# Fitting an antibody to an anti-sigma factor antagonist

A leucine flanked by two acidic residues marks a surface loop of our target, an anti-sigma factor antagonist from Pseudomonadota. The binder is an antibody Fv, numbered sequentially along each chain. Every structure and binding outcome here is computed, not measured.

Target: MKIETKEVNDIVIFELDGEVDLETSPTLRKNLLKHVNVGKSVIVGMNGVAYIDSSGIASLVEAYQTSRRNSSGFVLAAISDSAMRVLQLARLDKVFTIQATIDDAVRSLNS

Starting design: VH: QITLKESGPTLVKPTQTLTLTCTFSGFSLSTRPVYISWIRQPPGKALEWLALISRSDTTLNNPSLKSRLTVTKDTSKNQVVLTMTNMDPVDTATYYCARIYGSGNFDYWGQGTLVTVSS VL: DIQMTQSPSSLSTSVGDRVTITCRASQGIFIFLAWYQQKPGKAPKLLIYEASSLQSGVASRFSGSGSGTDFTFTISSLQPEDVATYFCQQFFAGTFTFGQGTKLEIK

The two are predicted to dock like this:
């Protein structure tokens, strides 16, 4: 799994590529918490993520809960159909803010 | 048909190293999201997770035992091997190998092998 | 570590009765909990995953519910073949822990 990071106007944008599973979730968790712990808003671009398991979901949930405690935004963007199905089975599609594109996610955080 | 079977010694002496082999069939480690995991159960007690291994030789060990555990695999033989050092009578348990598929759940288990650690 | 506490530790009831077993996590695990059945001398069998999803090939009388820290496992109408020990198991944040089990017997 590769993670590319950029910051735009105090929003940290992650672009993930590869599988998010037991092997890769610790790295994802560390990168997400680095920014949500200091109160930055985060967008997780998932266009390159064709697979995510419960360990990946748990990392996203922990980052989301931390962002709520810090009153910062947390948005998922560009989710594949297979990853969306995992979120829907876990009923997390109604918990996360989900946008079709990274641009939409940026706009949602600036409004 | 998915199967897993544990093999190895049933009696070891304290301080010896235990080596157990899990032989599996009906699935491949070459595809995600499959993992092979080791779990043990002392007689009359709760299950305790030990370790897992992925197709890429990535391992995750129970932190309480991590220095004692080594997990390796031989994909050409469909085998996963657990090595546990410095065995003690408290390590007496039934040892299982099991498959993790997708969601961090153990969907197929071997029958288990009882390992007794005594002088 | 996330600890899992089951209640009750043992239960004796009659064929046809509704059985309820609870599991509590020491911290929130959202829905990442599974339920297993273990008969004497046998390996555990997965019944329920992700709190409420029925594993393929498992009878519909078994169900699960809950989220967060409090989870419930139910057998709607107990059958003789359901005599076993039942365990919950969590997988959250890269660790696996099991409940201590509930031994189910028929009166």
């Amino acid at each position: 799994m590769k993670i590319e990071t950029k910051e735009v106007n105090d929003i940290v944008i992650f672009e993930l590529d590869g599988e998010v599973d037991l092997e890769t979730s610790p790295t994802l968790r560390k990168n997400l918490l680095k920014h949500v712990n200091v109160g930055k808003s985060v967008i997780v671009g998932m266009n390159g993520v064709a697979y995510i398991d419960s360990s990946g979901i748990a990392s996203l949930v922990e980052a989301y809960q931390t962002s709520r405690r810090n009153s910062s935004g947390f948005v998922l963007a560009a989710i594949s159909d297979s990853a969306m199905r995992v979120l829907q089975l876990a009923r997390l599609d109604k918990v996360f803010t989900i946008q079709a594109t990274i641009d939409d996610a940026v706009r949602s955080l600036n409004s | 048909q998915i199967t897993l079977k544990e093999s190895g010694p049933t009696l070891v002496k304290p301080t010896q190293t235990l080596t157990l082999t899990c032989t599996f069939s009906g699935f491949s480690l070459s595809t995600r999201p499959v993992y092979i995991s080791w779990i043990r159960q002392p007689p009359g007690k709760a299950l305790e997770w030990l370790a897992l291994i992925s197709r890429s030789d990535t391992t995750l060990n129970n932190p309480s035992l991590k220095s004692r555990l080594t997990v390796t695999k031989d994909t050409s033989k469909n085998q996963v091997v657990l090595t546990m050092t410095n065995m003690d009578p408290v390590d007496t348990a039934t040892y299982y190998c099991a498959r993790i598929y997708g969601s961090g759940n153990f969907d197929y288990w071997g029958q288990g092998t009882l390992v007794t650690v005594s002088s | 570590d996330i600890q899992m506490t089951q209640s009750p530790s043992s239960l004796s009831t009659s064929v046809g009765d509704r059985v309820t077993i609870t599991c509590r996590a020491s911290q929130g695990i959202f829905i990442f909990l599974a339920w297993y059945q273990q008969k004497p001398g046998k390996a555990p069998k997965l019944l329920i995953y992700e709190a409420s999803s029925l594993q393929s090939g498992v009878a519909s009388r078994f169900s699960g519910s809950g989220s967060g820290t409090d989870f419930t496992f139910t057998i709607s109408s107990l059958q003789p073949e359901d005599v076993a020990t039942y365990f919950c198991q969590q997988f959250f944040a890269g660790t696996f822990t099991f409940g201590q089990g509930t031994k189910l017997e028929i009166k």

Initially, the heavy chain faces that leucine, target L22, along with E19, D21, E23 and Y51. The light chain mostly covers the neighbouring helical surface. Each round is compared with the baseline, the best design so far.

## Round 1: light F92→L

Problem: Can leucine stand in for this CDR-L3 ring?

Solution: Predicted binding is unchanged. Either side chain rests against target A58, although light F91 loses its packing against target L22 and S55. The baseline stays.

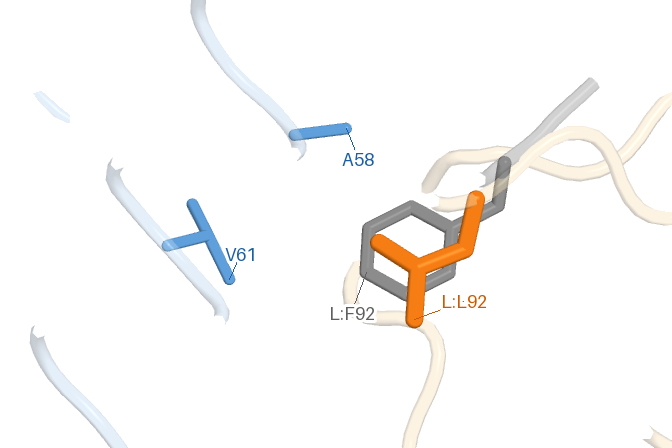
Light F92→L, old side chain gray and new orange, with target A58 and V61 in blue. In every panel, a dashed line is a polar contact in that particular model; the text counts only contacts that most of the models share.

## Round 2: heavy S56→T

Problem: What does an extra methyl group do in CDR-H2?

Solution: It is predicted to be neutral. Threonine keeps serine's hydrogen bond to target E23 and adds packing, suggesting that either hydroxyl serves. Serine remains.

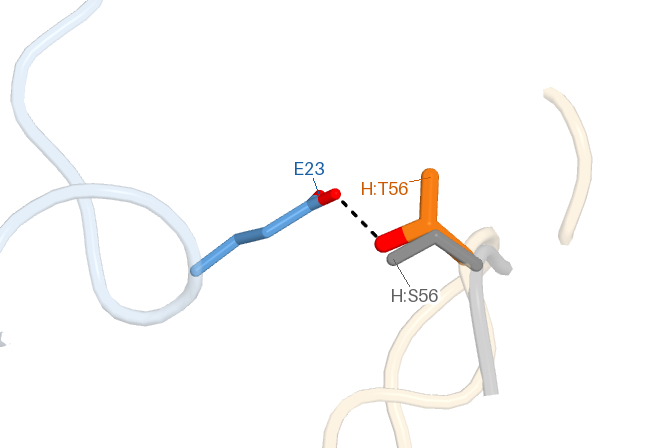
Heavy S56→T with target E23, the old binder overlaid on the new pose.

## Round 3: heavy L52→I

Problem: Does moving this CDR-H2 side chain's branch matter?

Solution: The variant ranks about the same. Leucine only grazes target L22, whereas isoleucine packs against it, as heavy L60 now does. The closer fit brings no evident benefit, so leucine stays.

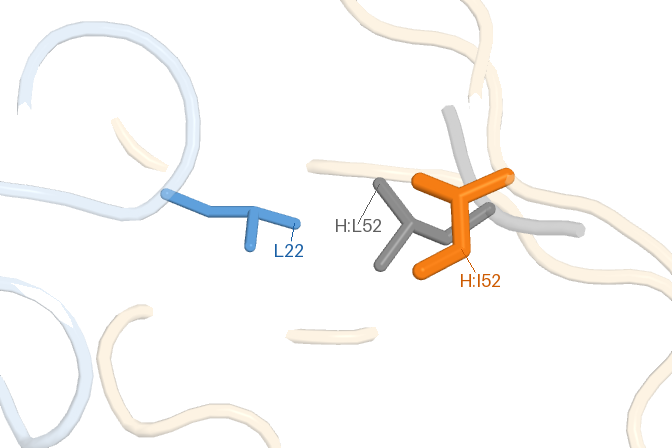
Heavy L52→I beside target L22.

## Round 4: heavy P33→L

Problem: What happens when leucine replaces this CDR-H1 proline?

Solution: Predicted binding is unchanged, and the baseline stands. Packing extends from target Y51 to E19 and D21, but a hydrocarbon probably offers those carboxylates little.

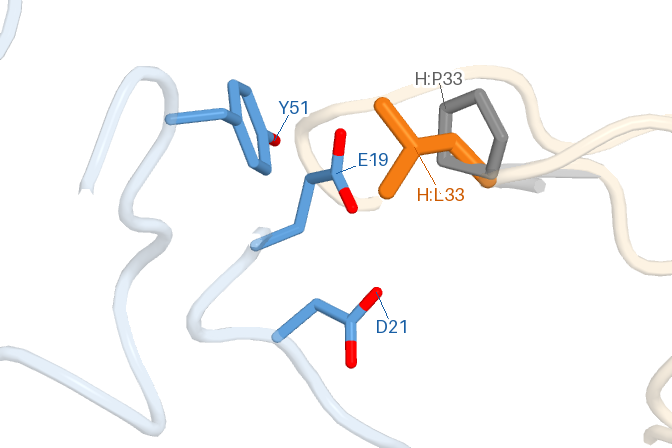
Heavy P33→L with target E19, D21 and Y51, the old binder overlaid on the new pose.

## Round 5: heavy G102→M

Problem: How does a long, flexible side chain fare in CDR-H3?

Solution: It is predicted to be neutral. Glycine skims target Y51 and D53, while methionine packs against Y51 and forms a backbone hydrogen bond with target S54. These gains, and others nearby, leave the tie unexplained. Glycine stays.

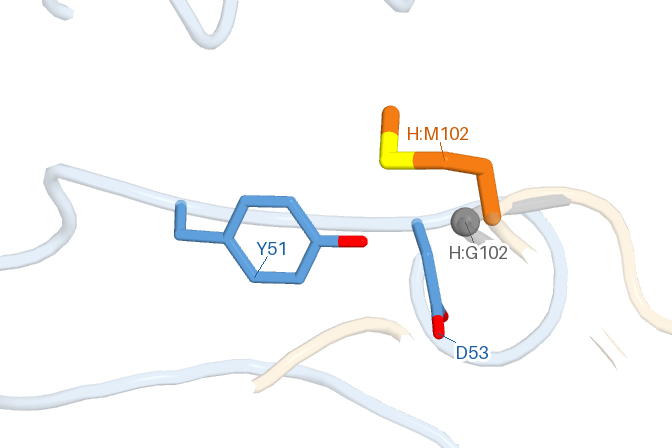
Heavy G102→M near target Y51 and D53.

## Round 6: heavy P33→H

Problem: What about histidine in place of the CDR-H1 proline?

Solution: Predicted binding is greatly improved, and this becomes the baseline. Where proline meets only target Y51, histidine also covers E19 and D21 and hydrogen-bonds to E19. Leucine reaches the same residues without benefit, so the polar ring likely makes the difference, despite heavy Y35 losing a hydrogen bond to the target L22 backbone.

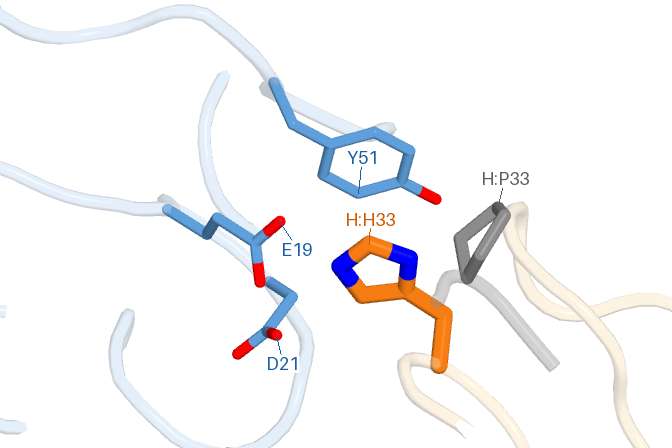
Heavy P33→H among target E19, D21 and Y51.

## Round 7: heavy G104→I

Problem: What follows from giving this CDR-H3 glycine a branched side chain?

Solution: The design ranks better, and the mutation is carried forward. Glycine has no consistent partner, but isoleucine lies against target S54 and S55, plausibly filling space beside these small helical residues. Heavy H33 also gains a hydrogen bond to target D21.

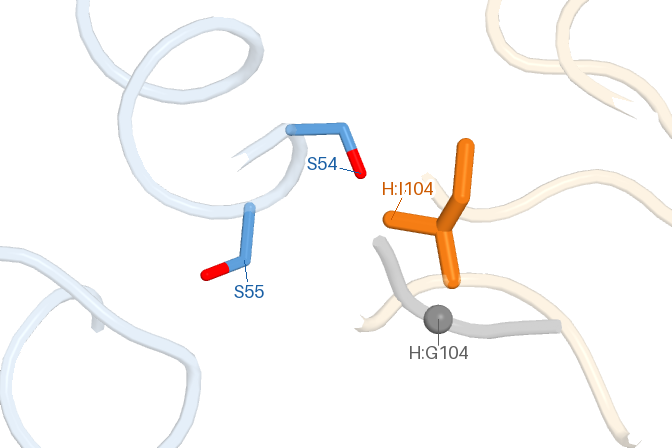
Heavy G104→I with target S54 and S55, the old binder overlaid on the new pose.

## Round 8: light A93→Y

Problem: How does tyrosine compare with alanine in CDR-L3?

Solution: It ranks about level, so alanine remains. Alanine brushes target R29 and E62, and tyrosine brushes target A58, V61, E62 and Q65. The larger residue apparently finds no firm seat.

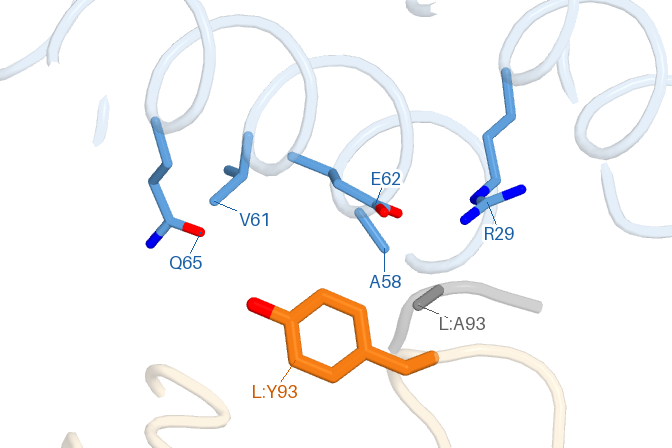
Light A93→Y with target R29, A58, V61, E62 and Q65.

## Round 9: heavy H33→L

Problem: What if leucine now replaces the CDR-H1 histidine?

Solution: Predicted binding is sharply reduced, and histidine stays. The variant cannot be placed reliably, so its contacts are unknown. Leucine cannot reproduce histidine's hydrogen bonds to target E19 and D21, which probably explains both this result and its earlier tie with proline.

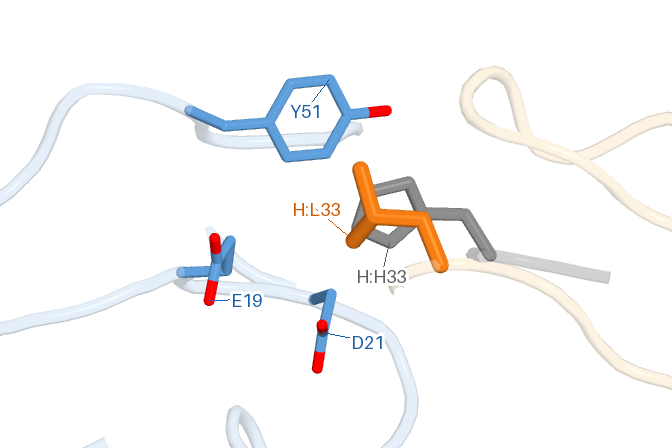
Heavy H33→L with target E19, D21 and Y51.

## Round 10: light F30→L

Problem: Can leucine stand in for this CDR-L1 ring?

Solution: The mutation is predicted to be deleterious and is dropped. Phenylalanine spans target V61 and L92, whereas leucine holds only the latter, presumably for lack of reach. Heavy I104 also loses its packing against target S54 and S55.

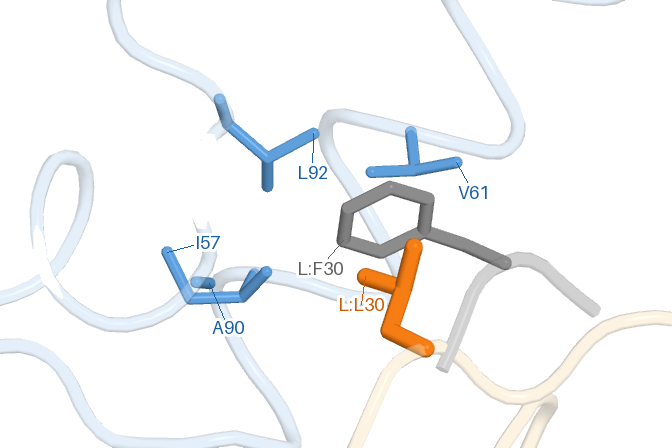
Light F30→L with target I57, V61, A90 and L92.

## Round 11: heavy G102→Y

Problem: How does an aromatic ring fare at this CDR-H3 position?

Solution: It ranks worse, so glycine is kept. Tyrosine turns a glancing contact with target Y51 into packing, which does not explain the decline. Since methionine is tolerated, a rigid ring may be harder to accommodate.

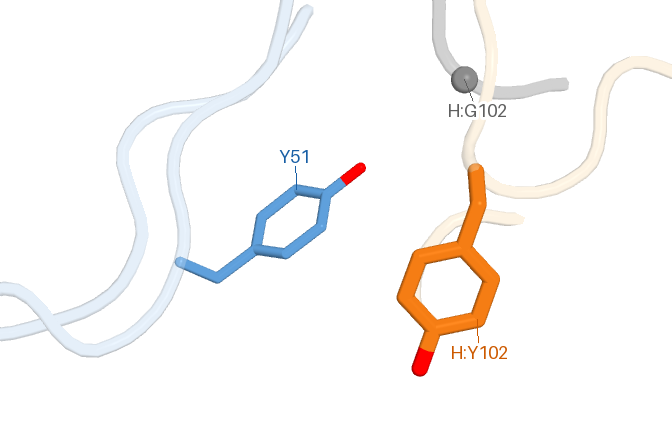
Heavy G102→Y beside target Y51.

## Round 12: light G28→F

Problem: What does phenylalanine do in place of this CDR-L1 glycine?

Solution: Predicted binding is reduced, leaving the baseline in place. Both residues merely skim target Q65, and heavy H33 loses its hydrogen bond to target D21. The cost may be indirect, as local contacts give no clear reason.

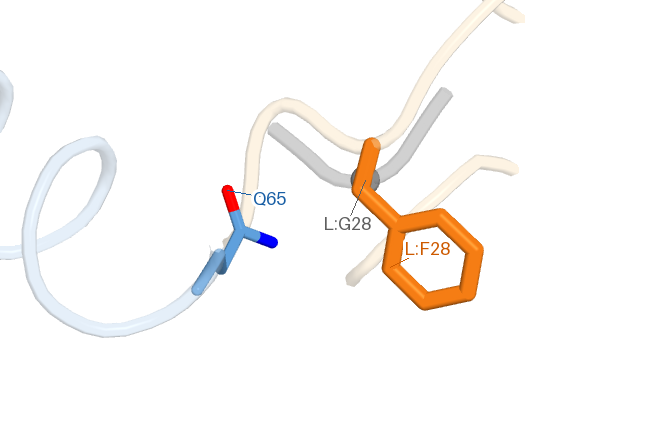
Light G28→F near target Q65.

## Round 13: heavy Y35→P

Problem: What comes of exchanging this CDR-H1 tyrosine for proline?

Solution: The exchange is predicted to be deleterious, and tyrosine stays. Proline still packs against target L22 but lacks tyrosine's hydrogen bonds to the backbone of L22 and E23, a likely cause. The bond from heavy T58 to target E23 also disappears.

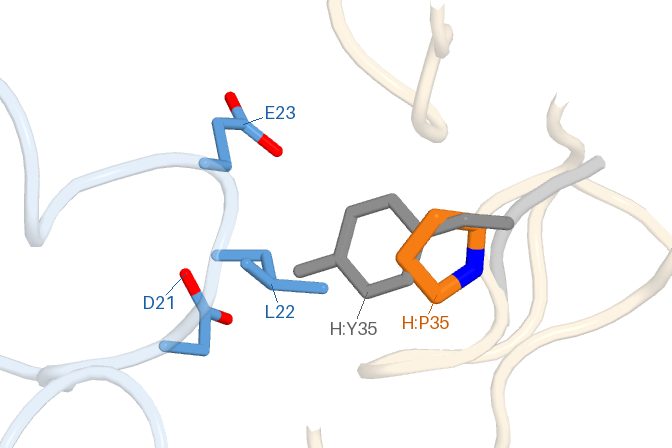
Heavy Y35→P with target D21, L22 and E23.

## Round 14: heavy S54→D

Problem: How is a negative charge received in CDR-H2?

Solution: The variant ranks worse and is set aside. Serine hydrogen-bonds to target E23, whereas aspartate puts a like charge beside it and probably repels it. Heavy T58 loses its bond to that glutamate too.

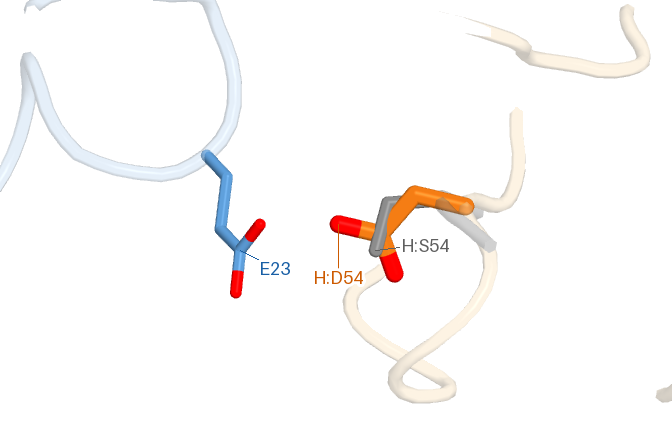
Heavy S54→D beside target E23.

## Round 15: light F91→M

Problem: What if this CDR-L3 ring becomes a flexible chain?

Solution: Predicted binding is reduced, so phenylalanine remains. Its packing against target L22 and S55 gives way to a backbone hydrogen bond with target S54, apparently too little compensation for the ring's broad face.

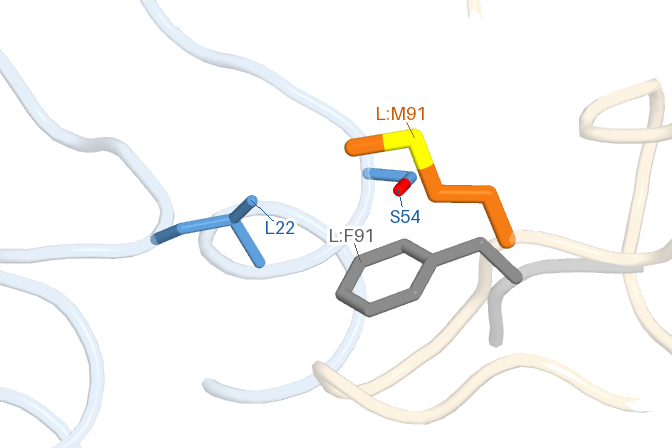
Light F91→M with target L22 and S54, the old binder overlaid on the new pose.

## Round 16: light A93→G

Problem: What does removing a methyl group do in CDR-L3?

Solution: It is predicted to be beneficial, and glycine joins the baseline. Faint contacts with target R29 and E62 become hydrogen bonds from the binder's backbone. Glycine may permit an approach that neither alanine nor tyrosine allows.

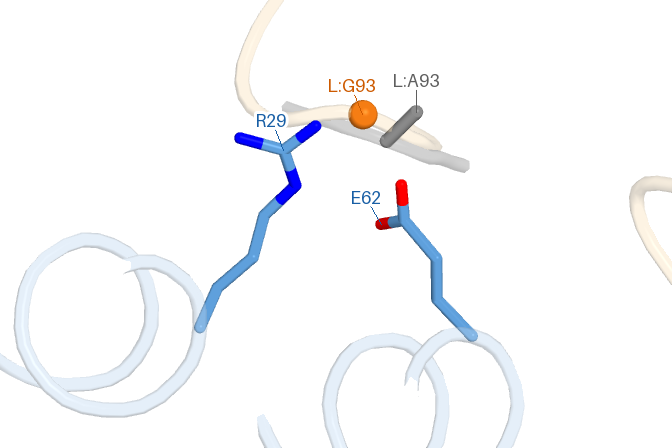
Light A93→G with target R29 and E62.

## Heavy P33→H + heavy G104→I + light A93→G

This combination is the best of the series. It ranks far better than the start, and its interface is confidently predicted.

Final design: VH: QITLKESGPTLVKPTQTLTLTCTFSGFSLSTRHVYISWIRQPPGKALEWLALISRSDTTLNNPSLKSRLTVTKDTSKNQVVLTMTNMDPVDTATYYCARIYGSINFDYWGQGTLVTVSS VL: DIQMTQSPSSLSTSVGDRVTITCRASQGIFIFLAWYQQKPGKAPKLLIYEASSLQSGVASRFSGSGSGTDFTFTISSLQPEDVATYFCQQFFGGTFTFGQGTKLEIK

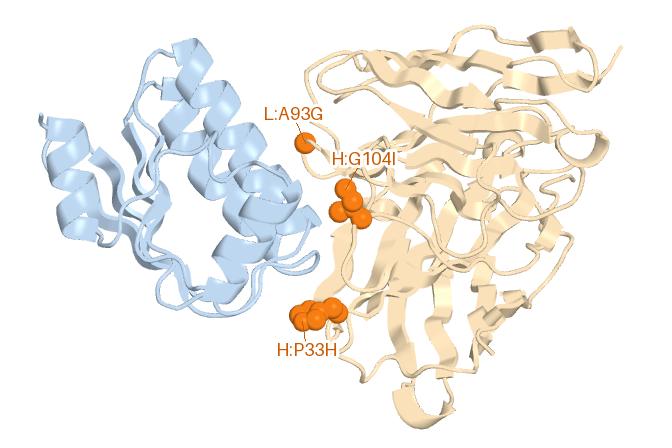
The final complex, target pale blue and binder pale orange, with side chains that differ from the start as orange spheres.

What, then, does this target want? Along its acidic loop, the predictions favor hydrogen-bond donors: histidine at heavy 33 by target E19 and D21, tyrosine at heavy 35 for the loop's backbone, and small hydroxyl residues at heavy 54, 56 and 58 around target E23. Heavy R32 adds a salt bridge to target E19.

Elsewhere they favor hydrophobic cover, with light F91 against target L22, light F30 across target V61 and L92, and heavy I104 over target S54 and S55. At light 93 they prefer glycine, whose backbone meets target R29 and E62.

They disfavor an acid beside target E23, leucine or proline at heavy 33, and the tested replacements for the rings at heavy 35, light 30 and light 91. Aromatic bulk in place of glycine at heavy 102 or light 28 also reduces predicted binding.